Student: What is the starting design, and how does it sit?

Tutor: It is a nanobody against an AraC-type DNA-binding domain-containing protein from Eubacteriales.

Target: MNTTTLKSVFKAVYGMPIASYMKEYRMKLASNMLLQEDKSISELAAAVGYKSQSKFTSAFRDIFQILPTAYQKQVSYTNALANA

Starting nanobody: QVQLQESGGGLVQAGGSLRLSCVASGRTLGNYLFVWFRQAPGKERKFVAAILLDFITYAESVKGRFTISRDNAKNTVHLQMNSLKPEDTAVYYCHSREVLTGEEYWGKGTQVTVSS

In silico complex, binder last:
Amino acid sequence: MNTTTLKSVFKAVYGMPIASYMKEYRMKLASNMLLQEDKSISELAAAVGYKSQSKFTSAFRDIFQILPTAYQKQVSYTNALANA
Amino acid sequence: QVQLQESGGGLVQAGGSLRLSCVASGRTLGNYLFVWFRQAPGKERKFVAAILLDFITYAESVKGRFTISRDNAKNTVHLQMNSLKPEDTAVYYCHSREVLTGEEYWGKGTQVTVSS
């Protein structure tokens, strides 16, 4: 099965291009990793396959409408509320 | 401005269930932090549950009984309350916080009363 045929079959089955699916998958992984609070944004970008922190940050914002650092801060704030 | 409106409160017997809803209107993004608080008479407002993206957390007193969820298409957050106890009696408030500005929004509250 060639690349063009694979992309067409994937879009028909999943309702989105394979590249878009992979981007969403990587950003979902990144959001879960941010919950552990033991990695820098640059380490997290590398862990999900991005060489550039700025490209990672843009991709994260595109998917989630929130910057990775802002998400991390909100998780910390919410954990403080739950533990107070 | 964001406006929050709660619904679904009422009177229920112990062991029963209720489903609260919080509808956000105005300029909303699906990535706002949403928090449920409750306030029993004469008590301070206390944290119940929060949701942001896939991040969900609960107060220890409600874990296993309450489930928070969101429907981004309808800008609605739900709180499913099962196995209700008289100590769950309170006014329940929906709260949202804008991530970048820190601006806070509160609903008017919905009364939940659990009788024995």

Numbering is sequential along each chain, without an antibody scheme. Every structure and outcome here is a prediction, with no measured affinity behind it.

The site is mostly helical. The binder's CDR2 covers target L35, F64, Y71 and V75, and its D54 forms a salt bridge with target K28. CDR1 and CDR3 flank target Y77, while framework F47 rests on target T78, L81 and A82. Below, edited residues are the binder's, and their partners are the target's.

Student: What do L33R and V99I do?

Tutor: L33 in CDR1 touches Y77; V99 in CDR3 touches I66, A70 and Q74. The predicted effect is negative. No reliable pose emerges, so contacts cannot explain it, and the start remains the incumbent, our best so far.

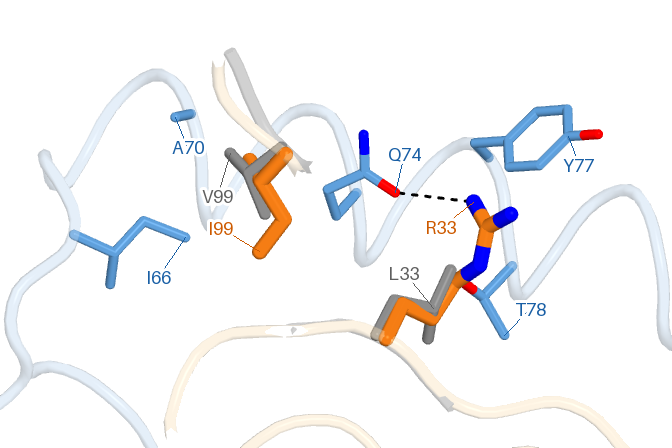
L33R and V99I near target I66, A70, Q74, Y77 and T78, with old side chains gray, new ones orange and target residues blue. These views use one predicted model apiece and draw its polar contacts as dashes; a bond that most other predictions lack is treated as absent in the text.

Student: And A50I with R97G?

Tutor: A50 in CDR2 grazes T78, and R97 in CDR3 lies against Y77. This variant is predicted to bind worse. Its placement is also uncertain, though losing arginine's cover of the ring may contribute.

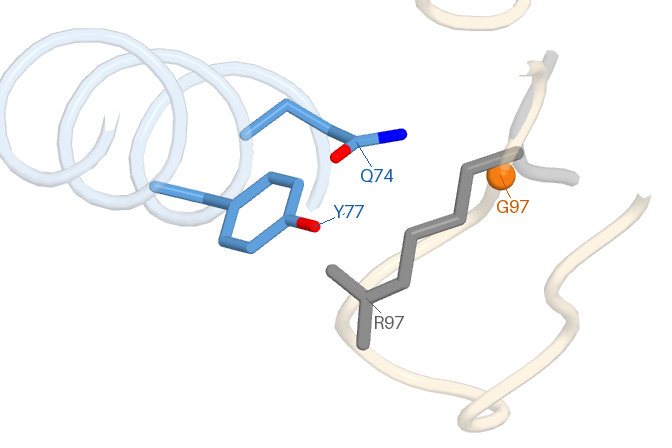
R97G near target Q74 and Y77.

Student: How about L33G and T57R?

Tutor: L33 rests on Y77, while T57 in CDR2 only brushes T78 and A82. The modelled interaction gets stronger, making this the incumbent. G33 hardly reaches Q74, but R57 hydrogen-bonds to N79 and N83, and the binder's R97 backbone bonds to Q74. Arginine's reach plausibly helps, though neither edit is isolated.

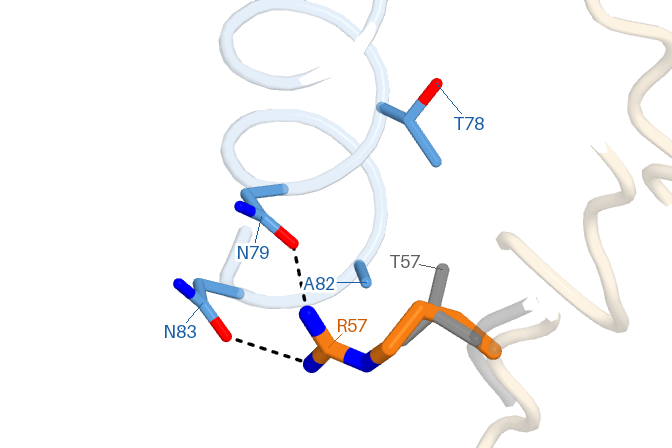
T57R near target T78, N79, A82 and N83.

Student: What about Y32F and F55I?

Tutor: Y32 in CDR1 skims Q74; F55 in CDR2 covers L35, V75 and T78. The pair is expected to reduce affinity. F32 changes little, while I55 touches L35 and Y71 but leaves V75 and T78. Branching near the backbone may fit this patch poorly.

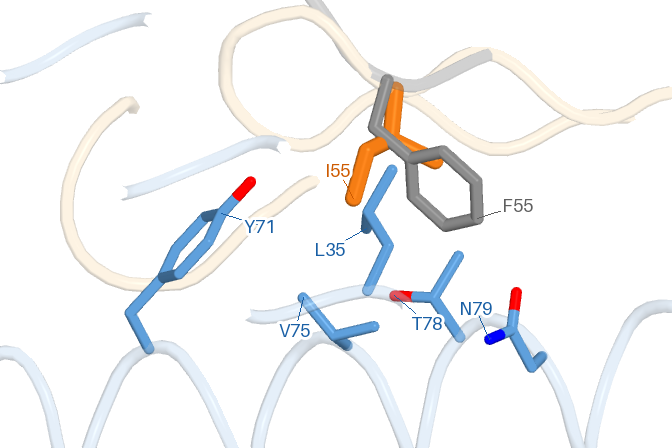
F55I near target L35, Y71, V75, T78 and N79.

Student: Suppose we take N31Q and R97Q?

Tutor: N31 in CDR1 bonds to the F64 backbone and touches F64 and I66. R97 bonds to Q74 and lies on Y77. The variant is inferior by the score. Q31 touches only Q65, and Q97 keeps Y77 without the Q74 bond. Glutamine may be too long to replace that asparagine.

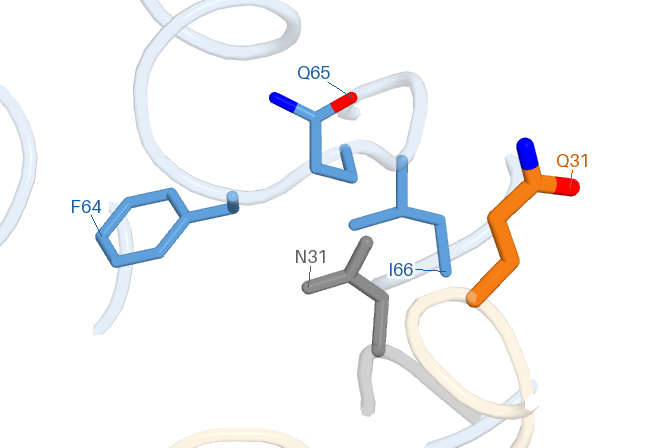
N31Q near target F64, Q65 and I66.

Student: What happens with G33Q and L53F?

Tutor: G33 is barely in contact with Q74; L53 in CDR2 sits against F64 and Y71. The modelled interaction gets much weaker. Q33 bonds to Q74 and T78, and F53 adds I66, yet the binder's V35 loses L81 and its H95 loses a bond to Y77. Extra bulk may displace neighbouring contacts.

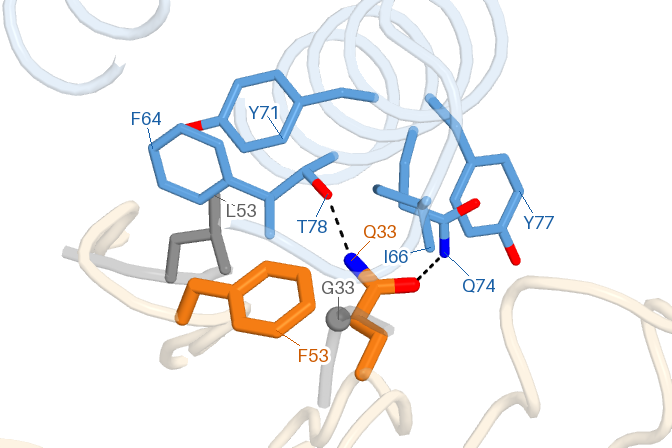
L53F and G33Q near target F64, I66, Y71, Q74, Y77 and T78.

Student: And L52Q with F55W?

Tutor: L52 in CDR2 contacts Y71, Q74 and V75; F55 contacts L35, V75 and T78. Predicted binding is worse. Q52 keeps its partners and bonds to the V75 backbone, while W55 trades V75 for N79. Burying an amide or accommodating a larger ring could outweigh that bond.

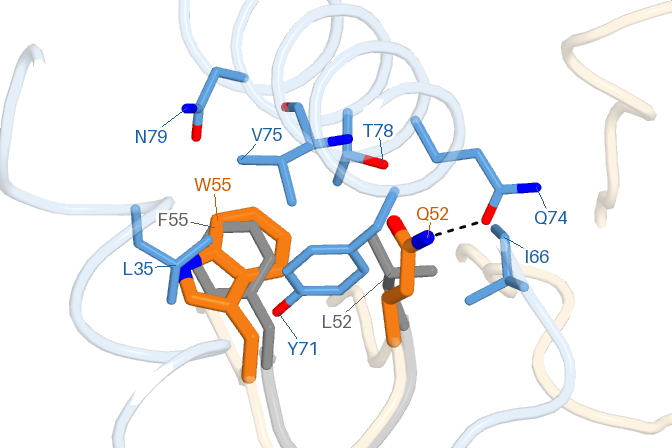
F55W and L52Q near target L35, I66, Y71, Q74, V75, T78 and N79.

Student: Where do G33L and F55L lead?

Tutor: G33 just reaches Q74, and F55 still covers L35, V75 and T78. They are expected to enhance affinity, and both carry forward. L33 regains Y77. L55 keeps phenylalanine's partners and adds Y71, through packing and a backbone hydrogen bond. The binder's D54 also bonds to S31, although its R57 loses N83. Leucine may let CDR2 settle more closely.

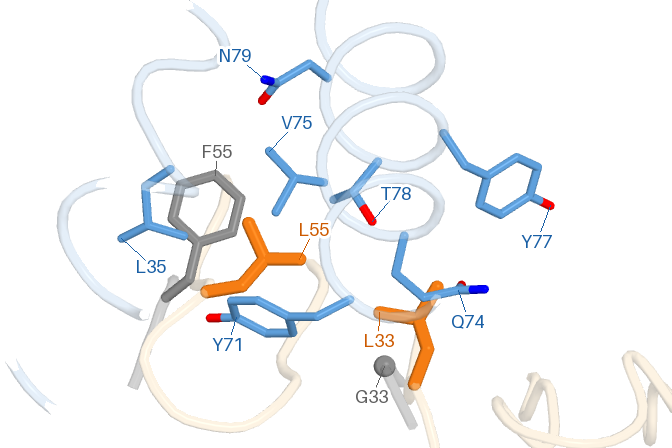
F55L and G33L near target L35, Y71, Q74, V75, Y77, T78 and N79.

Student: What of L33I and R57K?

Tutor: L33 leans on Y77; R57 touches T78 and bonds to N79. The predicted effect is strongly negative. I33 adds Q74 and T78, and K57 keeps the N79 bond, but the binder's D54 loses S31 and its L55 loses Y71. Even conservative edits may shift CDR2.

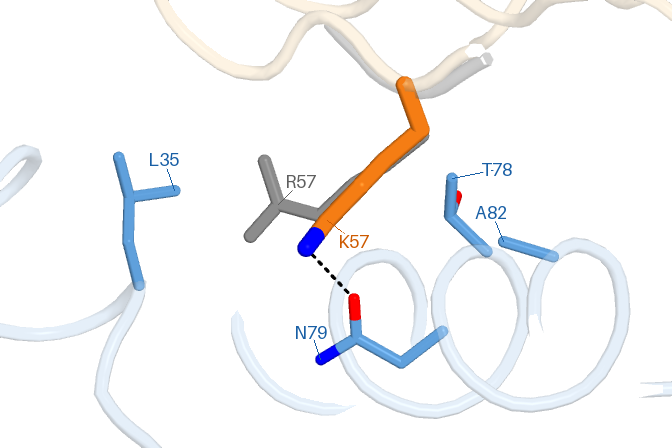
R57K near target L35, T78, N79 and A82.

Student: And L52I plus H95Y?

Tutor: L52 touches Y71 and Q74, while H95 in CDR3 has no consistent partner here. This variant is predicted to bind far worse. I52 retains both partners and Y95 bonds to Y77, but the binder's L55 again loses Y71, perhaps the costlier change.

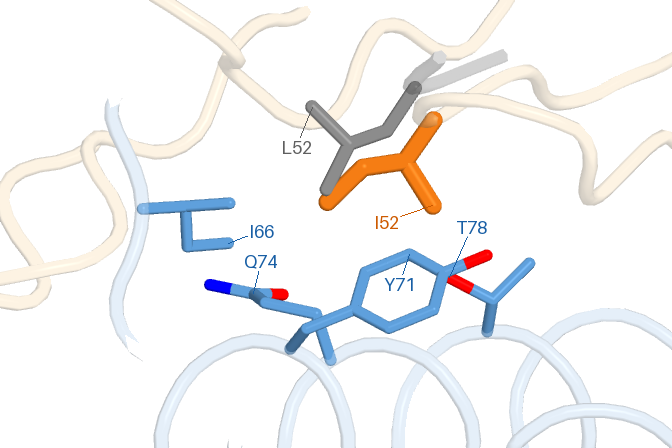
L52I near target I66, Y71, Q74 and T78.

Student: How do L55Y and R57Q fare?

Tutor: L55 spans L35, Y71, V75 and T78; R57 engages T78 and N79. The modelled interaction weakens. Y55 bonds to N79 but gives up Y71, Q57 touches only A82, and the binder's D54 loses its S31 bond. A ring may seat the loop less well than leucine.

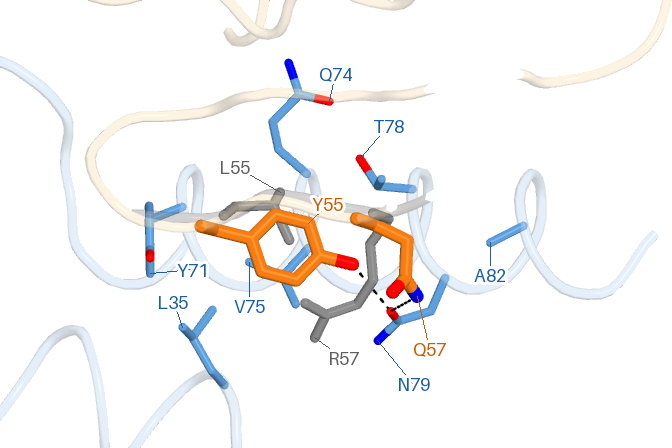
L55Y and R57Q near target L35, Y71, Q74, V75, T78, N79 and A82.

Student: What about L33S and R57V?

Tutor: They replace leucine against Y77 and arginine at T78 and N79. Affinity is expected to fall. S33 keeps Y77 and bonds to Q74 and T78, but V57 reaches only A82. The new bonds apparently cannot offset losing N79 and the CDR2 bonds to S31 and Y71.

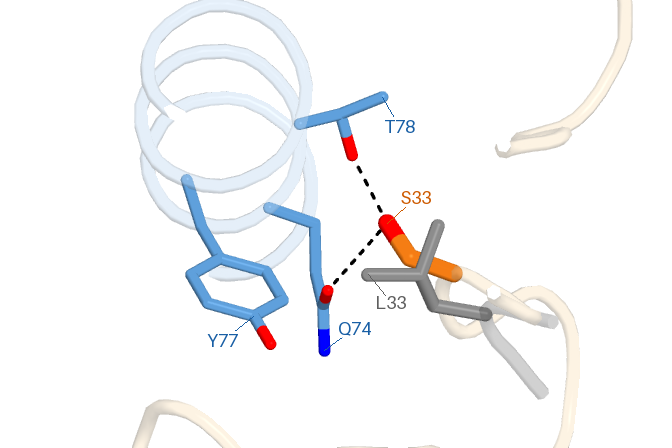
L33S near target Q74, Y77 and T78.

Student: And L53T with D54G?

Tutor: L53 touches F64 and Y71; D54 pairs with K28 and bonds to S31. The variant is far inferior by the score. T53 keeps only F64, and G54 offers just a backbone bond to Y71. Losing hydrophobic cover and charge pairing together probably hurts.

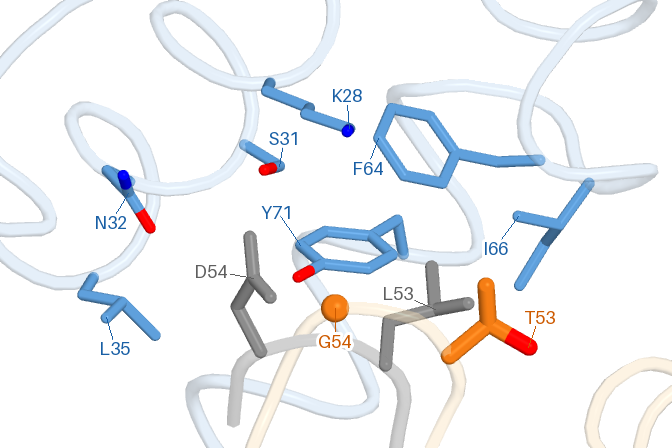
D54G and L53T near target K28, S31, N32, L35, F64, I66 and Y71.

Student: What do L53W and V99Q do?

Tutor: L53 lies on F64 and Y71, and V99 on I66, A70 and Q74. Predicted binding is much worse. W53 keeps both aromatic partners, Q99 loses A70, and CDR2's bonds to S31 and Y71 vanish. Tryptophan may crowd the loop, or glutamine may suit the largely nonpolar patch poorly.

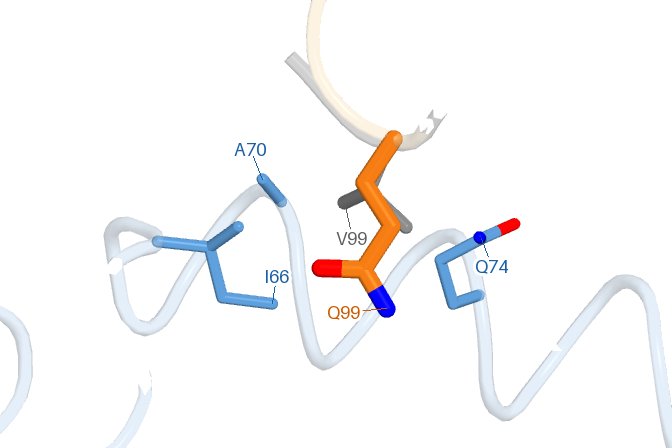
V99Q near target I66, A70 and Q74.

Student: How about D54S and L55V?

Tutor: D54 engages K28 and S31; L55 covers L35, Y71, V75 and T78. A large reduction in affinity is expected. S54 merely grazes S31, N32 and Y71, and V55 retains only L35. Serine lacks the charge, and valine probably lacks the reach.

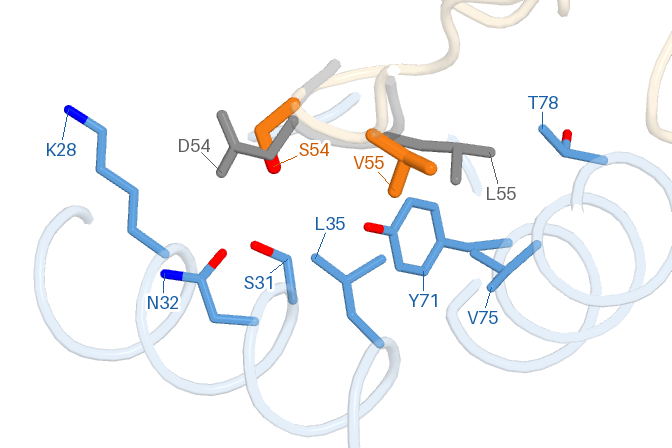
L55V and D54S near target K28, S31, N32, L35, Y71, V75 and T78.

Student: And Y32L with G102N?

Tutor: Neither Y32 nor G102, in CDR3, has a steady partner. The predicted effect is positive, giving a new incumbent. The new residues also lack steady contacts, but the binder's N31 gains a backbone bond with Q65, its L33 gains Q74 and its V35 gains L81, while its V99 loses I66. Any benefit seems indirect, perhaps through loop shape.

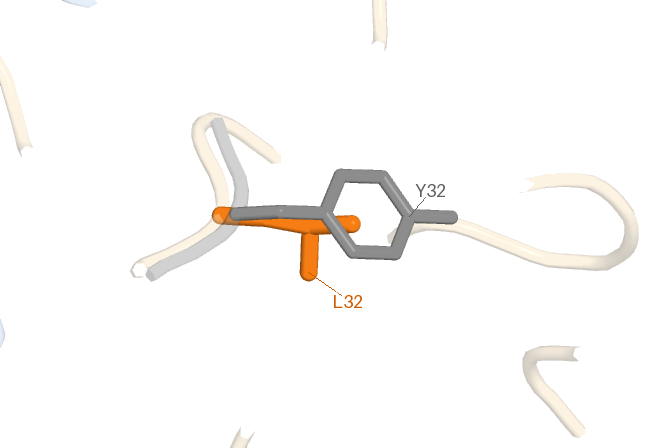
Y32L, with no target residue close enough to be drawn.

Student: Which design is best overall?

Tutor: That one, carrying Y32L, F55L, T57R and G102N. It is predicted to bind far better than the start, with a confidently modelled interface.

Final nanobody: QVQLQESGGGLVQAGGSLRLSCVASGRTLGNLLFVWFRQAPGKERKFVAAILLDLIRYAESVKGRFTISRDNAKNTVHLQMNSLKPEDTAVYYCHSREVLTNEEYWGKGTQVTVSS

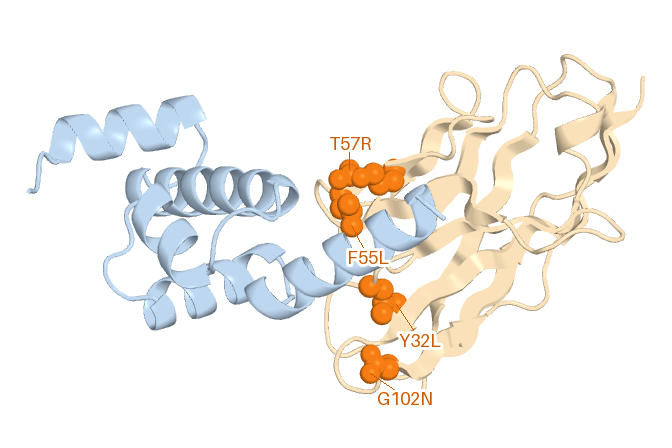
The final complex, target pale blue and binder pale orange, with side chains that differ from the start as orange spheres.

Student: So what does this target want?

Tutor: The predictions favor leucines at binder positions 52, 53 and 55, covering target F64, Y71, V75 and L35. Around them, they favor aspartate at 54 for target S31, though its K28 salt bridge is absent from the final model, arginine at 57 for target N79, and asparagine at 31 for the target's F64 and Q65 backbone. Binder L33, H95 and R97 engage target Y77, its V99 rests on target A70, and its V35, F37 and F47 cover target L81.

They disfavor larger rings or beta-branched side chains in place of those leucines, removing the charges at 54 or 57, and adding hydrogen bonds at the cost of CDR2's fit against target Y71. Since edits come in pairs, each single preference remains an inference.